# A nanobody against a Streptomyces caspase family protein

An aspartate stood out from a helix in the middle of this site, an acidic group among mostly small or nonpolar neighbours. It belonged to a caspase family protein from Streptomyces, possibly represented here by a single domain, and the binder was a 118-residue nanobody. All structures and outcomes described here were computed, and none was measured in an experiment.

Target sequence: MSVLPDPGASRAVLIGTSRYDHLEQLPAVSNNLTALADLLIGPLSLRMSTPHVTVVENPPDPATVMDPLRQAAAEATDTLIVYYAGHGLIDLHDALTLALPHTQPG

Starting nanobody: EVQLVESGGGLVQAGGSLRLSCAASGSSFSRVVSRWYRQAPGKQRELVASISYSGGIEYVDSVKGRFTISRDNAENTLYLQMNSLKPEDTAVYYCWDLLLGGQLPEYWGQGTQVTVSS

Co-folded model of the target and the binder:
């Protein structure tokens, strides 16, 4: 009996930010995204079809992230996979925020 | 834009070998999955072999032990070594790449003919 997500009823959004105006660059993020996409789509994987996996690289603003997330959440009936690779920052309320290319520290 | 060009096809006697190449050109890209497909006249295109970013490999049962897929990332080239060829391997062979990107773009080559005679 399989405990893996159903590839037809599941959706994935893979988000990565490697280039920043005000934070240290993270050039290896592309490798993280490629490896995870492989685990979802590749030959020894969950076998998800490509329209069910969305990759968001270096999103310029929150809407570029939130729009595919909203769509994937509406379509997923089994599992929604969300992945982020990039900087995380602690804000003034000790909450973790995920940095985008234009994010300023503070 | 990425362009894929296959080469190495031809006419070979049963029991022989061929090595197909698929050269990729264009912008810098990260390959998630690369595959070889084939299509015999009047039939649907079928998967032959896959190789992924992490080195995962899969073959259709009819070619296991005879065909080997590999990739040379320095030369941006996908290969298919075909040994012990049979007449039923006769087909147009296509390479296919899935690249990292927003819509996970896929690219097809134009195909190379492989003909295996008795």
């Amino acid at each position: 009996m399989s405990v893996l997500p159903d590839p037809g009823a599941s959706r994935a959004v893979l988000i990565g930010t490697s280039r920043y105006d005000h934070l240290e660059q993270l050039p290896a993020v592309s490798n993280n995204l490629t490896a995870l996409a492989d685990l979802l789509i590749g030959p020894l994987s969950l076998r998800m079809s490509t329209p069910h996996v969305t990759v968001v690289e270096n999103p310029p603003d929150p809407a570029t992230v939130m729009d595919p997330l909203r769509q994937a959440a509406a379509e997923a009936t089994d599992t929604l996979i969300v992945y982020y690779a990039g900087h995380g920052l602690i804000d003034l309320h000790d909450a973790l925020t995920l940095a985008l290319p234009h994010t300023q520290p503070g | 834009e990425v362009q894929l060009v296959e080469s190495g096809g031809g006419l070979v006697q049963a029991g022989g070998s061929l090595r197909l190449s698929c050269a990729a050109s264009g912008s810098s890209f990260s390959r998630v999955v690369s595959r070889w497909y084939r299509q015999a006249p009047g039939k649907q295109r079928e998967l032959v072999a896959s190789i992924s970013y992490s080195g995962g490999i899969e073959y259709v049962d009819s070619v296991k032990g005879r065909f080997t897929i590999s990739r040379d990332n320095a030369e941006n080239t996908l290969y298919l070594q075909m040994n012990s060829l049979k007449p039923e391997d006769t087909a147009v062979y296509y390479c296919w790449d899935l690249l990292l990107g927003g819509q996970l773009p896929e690219y097809w080559g134009q195909g190379t003919q492989v003909t295996v005679s008795s």

Residues are numbered sequentially along each chain, without an antibody numbering scheme.

That aspartate was the target's D38. In the starting model, the nanobody's CDR2 surrounded it with S52, Y53 and S54, while V32 approached from CDR1. To one side, binder E58 formed a salt bridge with R47 in a target loop. To the other, the CDR3 leucines L98, L100 and L104 covered a largely nonpolar surface that included the target's I41, V53 and V55. The starting nanobody was the first running best.

## Y53S/G102Y

Y53S/G102Y ranked worse than the start. Binder Y53 had lain against T34, A35 and D38 on the target helix, and G102 in CDR3 had made a backbone-to-backbone hydrogen bond with the target's V55. The variant could not be placed reliably, so its contacts were unknown. Serine gave up the ring's broad surface, and tyrosine may have restricted a backbone that needed glycine's freedom, but the two effects could not be separated.

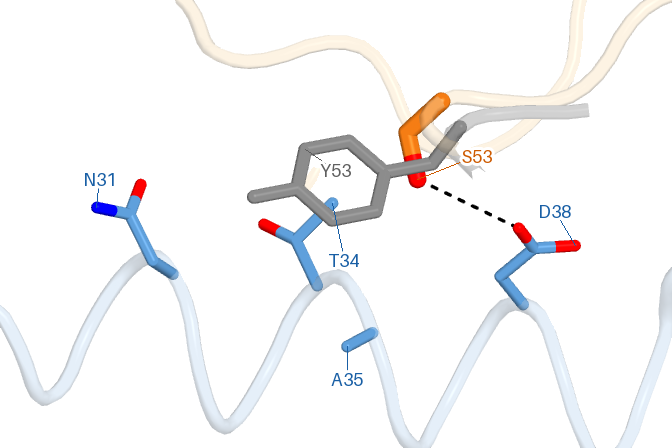
Binder edit Y53S beside target N31, T34, A35 and D38, with the old side chain gray, the new one orange and the target's residues blue. The close-ups each come from a single predicted structure, whose polar contacts are dashed; the text goes by what most predictions agree on, which may be fewer bonds.

## V32Y

V32Y scored far below the running best. The valine in CDR1 had nestled against the target's A37 and D38, and with tyrosine the model found no convincing arrangement of the complex. A position so close to the helix probably lacked room for an aromatic ring.

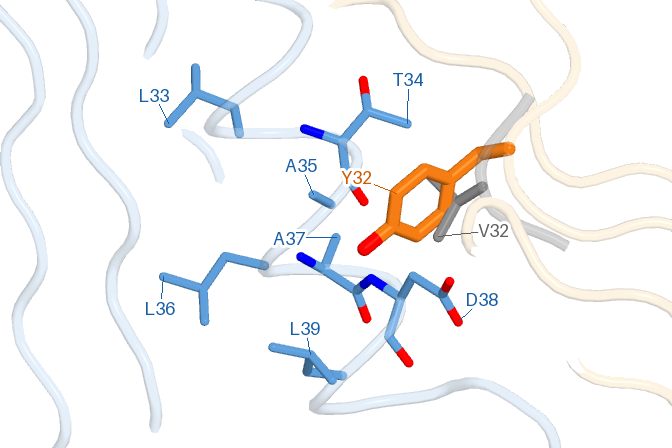
Binder edit V32Y, overlaid on the earlier pose, with the target helix from L33 to L39.

## S52N

S52N was predicted to be severely damaging. Binder S52 had hydrogen-bonded to the target's D38 while touching P43, and the asparagine variant had no dependable binding geometry. Asparagine can also donate hydrogen bonds, so polarity alone was evidently insufficient. The short reach of serine's hydroxyl probably suited the gap between those two target residues.

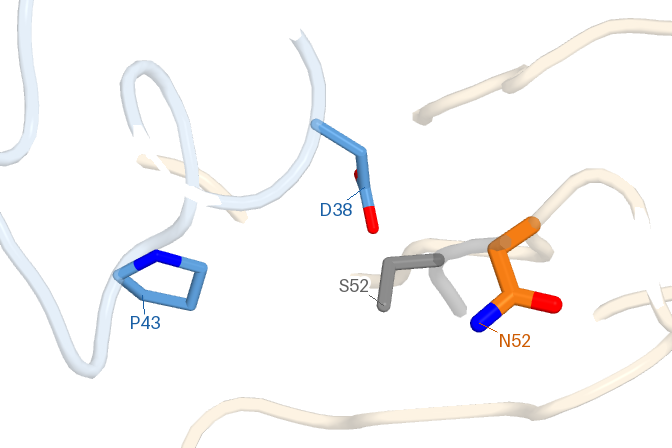
Binder edit S52N with target D38 and P43.

## R35G/Y53E

With R35G/Y53E, predicted binding was greatly reduced. Binder R35 in CDR1 had only grazed the target's I41, whereas Y53 had covered T34, A35 and D38. The new contacts could not be established. Glutamate would have put a negative charge near the target's D38 in place of the ring, a plausible penalty, though glycine might also have unsettled the nanobody's own structure.

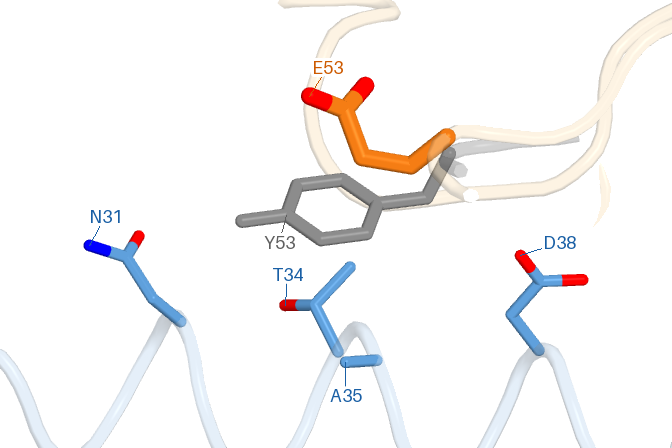
Binder edit Y53E, superimposed on the earlier pose, near target N31, T34, A35 and D38.

## S52F/Y53G

S52F/Y53G ranked far worse, and its position on the target was uncertain. The pair removed both the binder hydroxyl that bonded to the target's D38 and the ring that rested on the helix. Moving the aromatic bulk one place along CDR2 did not compensate, perhaps because phenylalanine crowded the space beside the target's P43.

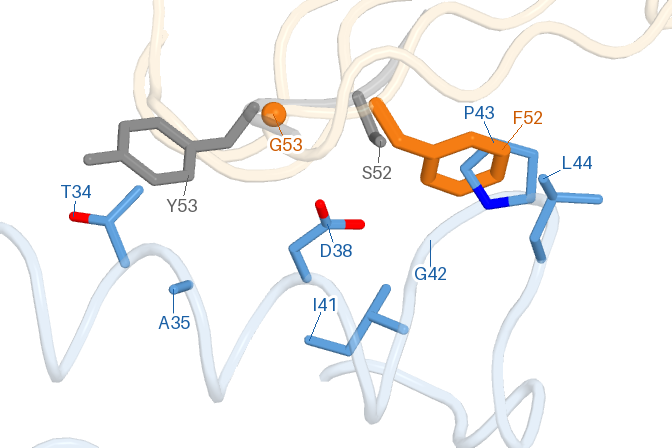
Binder edits S52F/Y53G on the earlier pose, with target T34, A35, D38 and I41 to L44.

## V33L

V33L scored below the running best. This CDR1 valine had made only marginal contact with the target's G42 and P43, and the leucine variant did not settle into a trustworthy pose. Such light contacts did not explain the loss. Valine's compact, branched shape may have mattered within the nanobody itself.

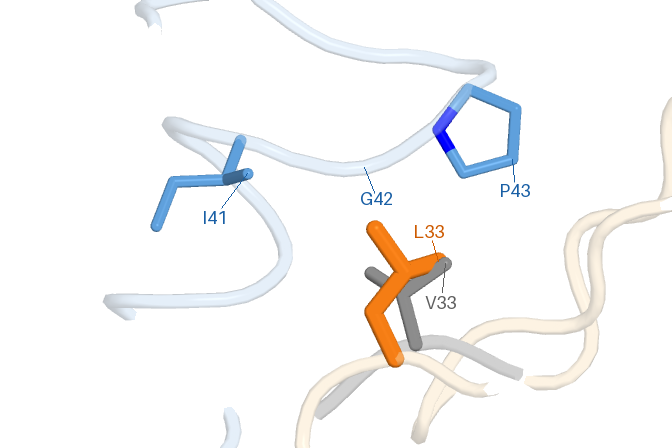
Binder edit V33L next to target I41, G42 and P43.

## V32A/L98I

Predicted binding was sharply reduced by V32A/L98I. Binder V32 had fitted against the target's A37 and D38, and L98 in CDR3 against I41 and T50. The model gave no reliable replacement for either set of contacts. Both edits kept nonpolar character, but alanine shed volume and isoleucine moved the branch point, so a poorer fit at either position could have been responsible.

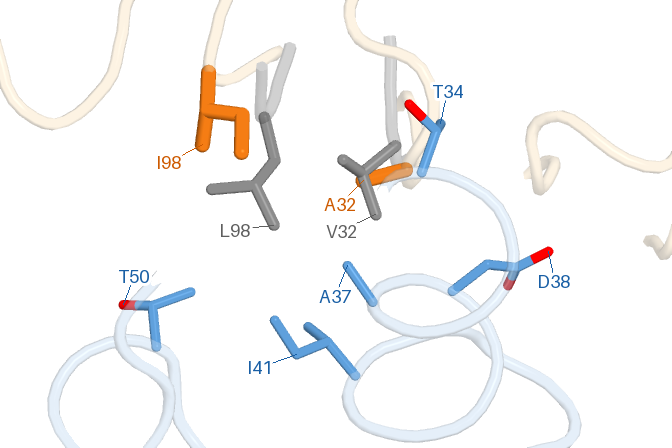
Binder edits V32A/L98I, mapped onto the earlier pose, with target T34, A37, D38, I41 and T50.

## S54A

S54A was predicted to be tolerated, ranking about level with the running best. Binder S54 had hydrogen-bonded to the target's D38 through both side chain and backbone, and alanine kept the backbone bond. Elsewhere, binder S30 gained contact with target T34, binder V33 with P43, and binder L104 with I41. The hydroxyl therefore seemed dispensable, although these gains may have offset its loss. The edit was not carried forward.

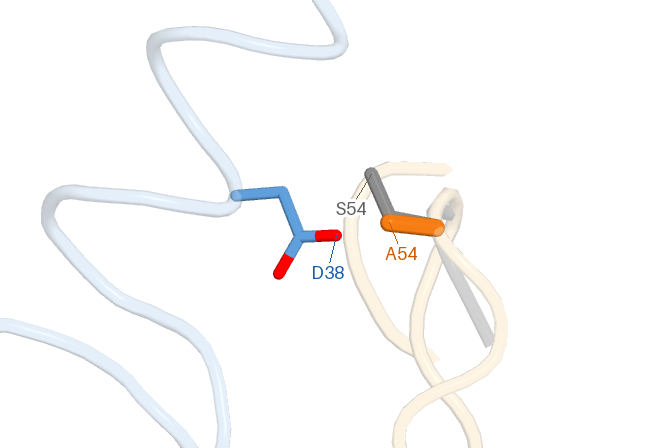
Binder edit S54A beside target D38.

## Y53W/I57L

Y53W/I57L ranked worse than the running best, which was still the start. In CDR2, Y53 had lain along the target's T34, A35 and D38, while I57 had merely brushed P43 and L44. The variant's interface was too uncertain to read. Tryptophan may have been too broad for tyrosine's place on the helix, but the leucine could also have contributed.

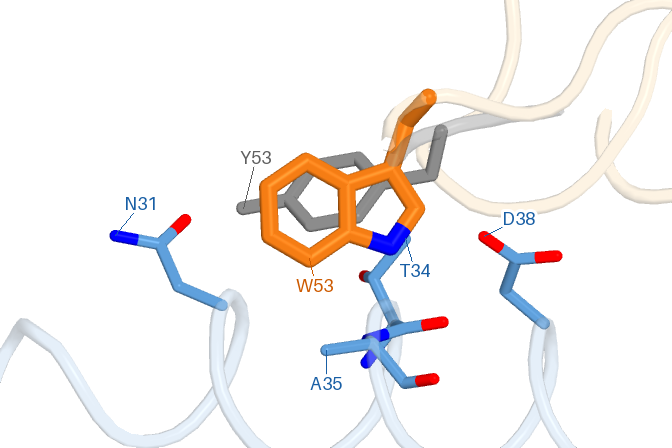
Binder edit Y53W, overlaid on the earlier pose, with target N31, T34, A35 and D38.

## E58Q/L104V

E58Q/L104V scored far below the running best and yielded no credible placement. Binder E58 had touched the target's P43 and paired with R47, and binder L104 had covered V53 and V55 on the target strand. Glutamine removed the charge needed for the salt bridge, while valine shortened the reach toward the strand. Either change might have accounted for the drop.

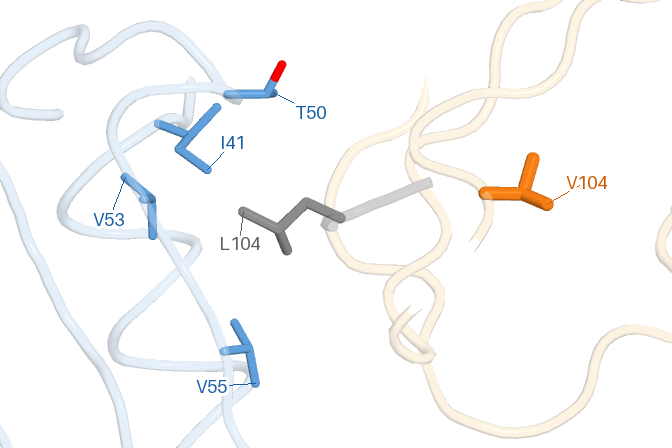
Binder edit L104V on the earlier pose, with target I41, T50, V53 and V55.

## S54R

S54R scored above the start and became the running best. Arginine gave up serine's side-chain hydrogen bond to the target's D38, kept the backbone one, and stretched along A35, D38 and L39. Binder Y53 gained a backbone hydrogen bond to D38, and binder S30 came into contact with the target's T34.

Since alanine had made little difference here, the gain probably came from what arginine added: a long side chain to cover the helix and a positive charge near the aspartate. No salt bridge was seen at this stage.

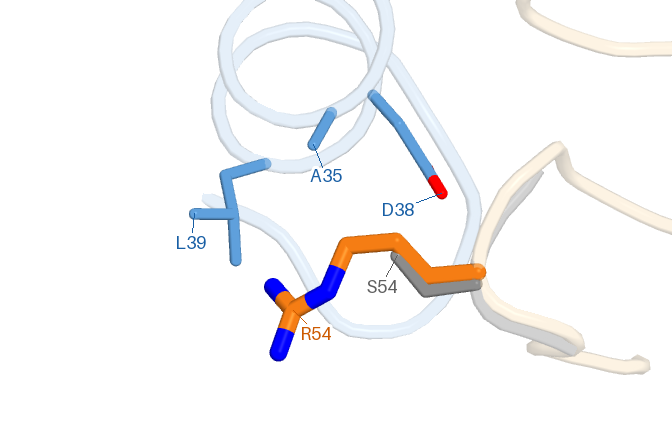
Binder edit S54R with target A35, D38 and L39.

## S52E/Y53A

S52E/Y53A, made on the S54R background, was predicted to be highly damaging. Binder S52 had been bonded to the target's D38 and touching P43, while Y53 had supplied its ring contacts and the new backbone bond to D38. How the variant sat was unresolved. Glutamate put a longer, like-charged group beside the aspartate and alanine removed the ring, both plausible liabilities.

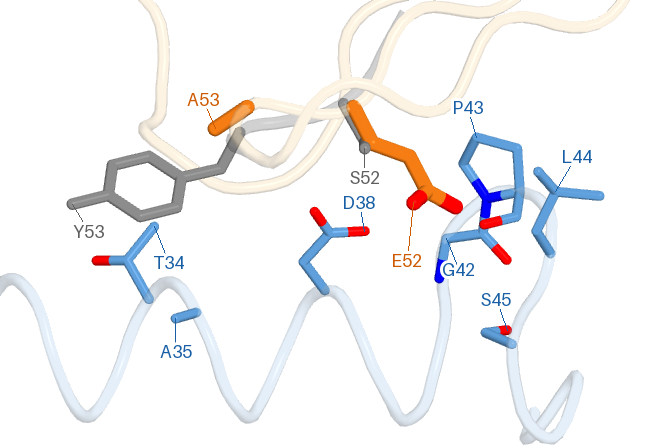
Binder edits S52E/Y53A, superimposed on the earlier pose, with target T34, A35, D38 and G42 to S45.

## E58K

E58K ranked far worse than the running best, with no dependable model of the complex. Binder E58 had lain against the target's P43 and formed the salt bridge to R47, which lysine would be expected to repel. Together with the earlier design containing E58Q, this single edit suggested that a negative charge mattered here.

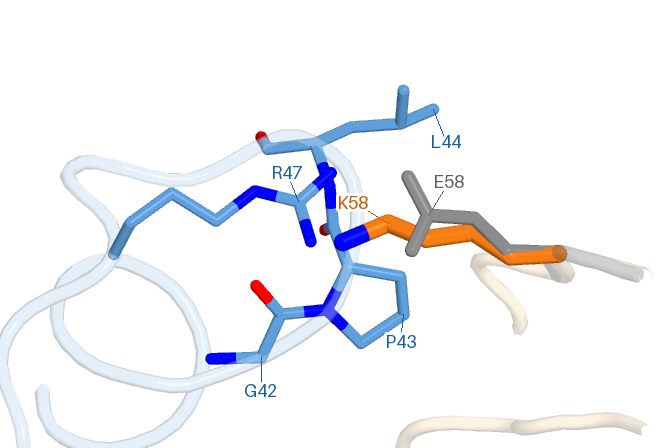
Binder edit E58K on the earlier pose, near target G42, P43, L44 and R47.

## V32F

V32F also scored far below the running best. Valine's contacts with the target's A37 and D38 had no reliable counterpart in the variant. Phenylalanine lacks tyrosine's hydroxyl yet fared similarly, which pointed to ring bulk as the problem. With the alanine-containing design in mind as well, this binder position appeared to suit something close to valine's size.

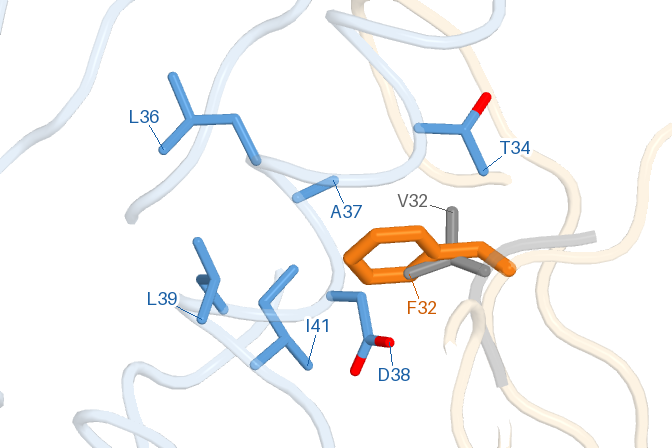
Binder edit V32F, overlaid on the earlier pose, with target T34, L36 to L39, and I41.

## S30K/G101N

S30K/G101N improved predicted binding, and both edits joined S54R in the running best. Binder S30 in CDR1 had hydrogen-bonded to the target's own S30 and touched T34. Lysine lay along the target's S30, N31 and T34 and hydrogen-bonded to N31. In CDR3, G101 had skimmed the target's V55 and E57, and asparagine only skimmed E57.

Elsewhere, binder V33 gained contact with target G42, binder L104 reached A37, and binder R35 hydrogen-bonded to the backbone of I41, while binder L100 lost its contact with E57. Lysine's longer reach along the polar end of the helix was the more visible change, but neither edit was tested alone.

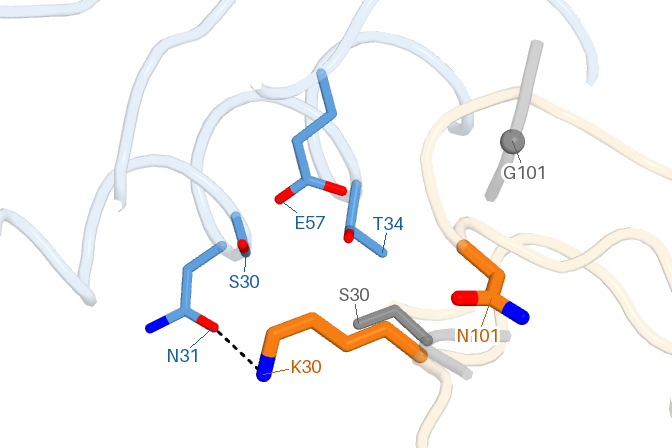
Binder edits S30K/G101N with target S30, N31, T34 and E57.

## S50D

S50D was predicted to be advantageous and became the running best. By then, binder S50 in CDR2 made only slight contact with the target's P43. Aspartate rested against that proline and formed a salt bridge with R47, while binder E58 gained contact with the target's L44 and a hydrogen bond to its backbone. Binder R35 also ended up near R47, an unfavourable pairing of like charges. The added carboxylate probably helped by complementing R47, and may have softened that repulsion.

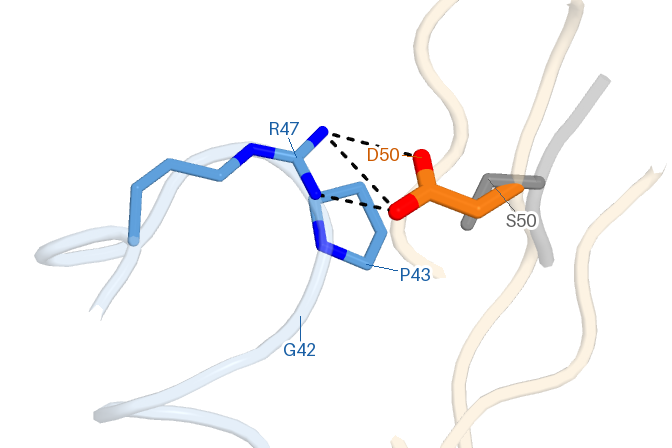
Binder edit S50D with target G42, P43 and R47.

## S30K/S50D/S54R/G101N together

The best design overall carried S30K/S50D/S54R/G101N. It ranked far better than the start, and its interface was predicted with confidence.

Final nanobody: EVQLVESGGGLVQAGGSLRLSCAASGSSFKRVVSRWYRQAPGKQRELVADISYRGGIEYVDSVKGRFTISRDNAENTLYLQMNSLKPEDTAVYYCWDLLLNGQLPEYWGQGTQVTVSS

In this model, binder R54 formed a salt bridge with the target's D38. In CDR3, the backbone of G102 bonded to the target's E57 instead of V55, and both W96 and E106 contacted the target's T50, with E106 making a hydrogen bond.

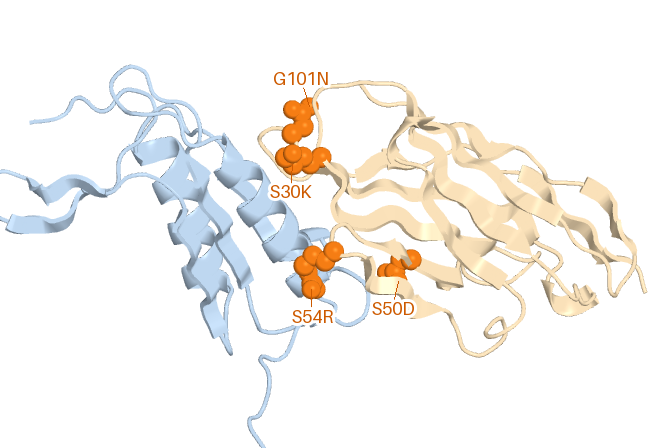
The whole final complex, with the target pale blue, the binder pale orange and the side chains that differ from the start as orange spheres.

## What this target wants from a binder

Around the target's D38, the predictions favored a compact valine at binder position 32, a small hydrogen-bonding serine at 52, and arginine at 54 with its backbone bond intact. Tyrosine at 53 covered the helix, and every design replacing it ranked worse, though always with a second edit present. Lysine at 30 reached the target's N31, but shared its credit with G101N.

At the target's P43 and R47, the predictions favored acidic side chains at binder positions 50 and 58. Over the nonpolar patch and strand, the best model retained binder leucines 98, 100 and 104 and the backbone pairing of G102, although none was tested in isolation.

The clearest binder changes to avoid were aromatic rings at 32, a positive charge at 58, and even modest enlargement at 52 or 33. Designs placing glutamate beside the target's D38 also ranked far worse, with the cause less certain. Overall, the predictions favored preserving the close-fitting centre while adding reach and complementary charge around it.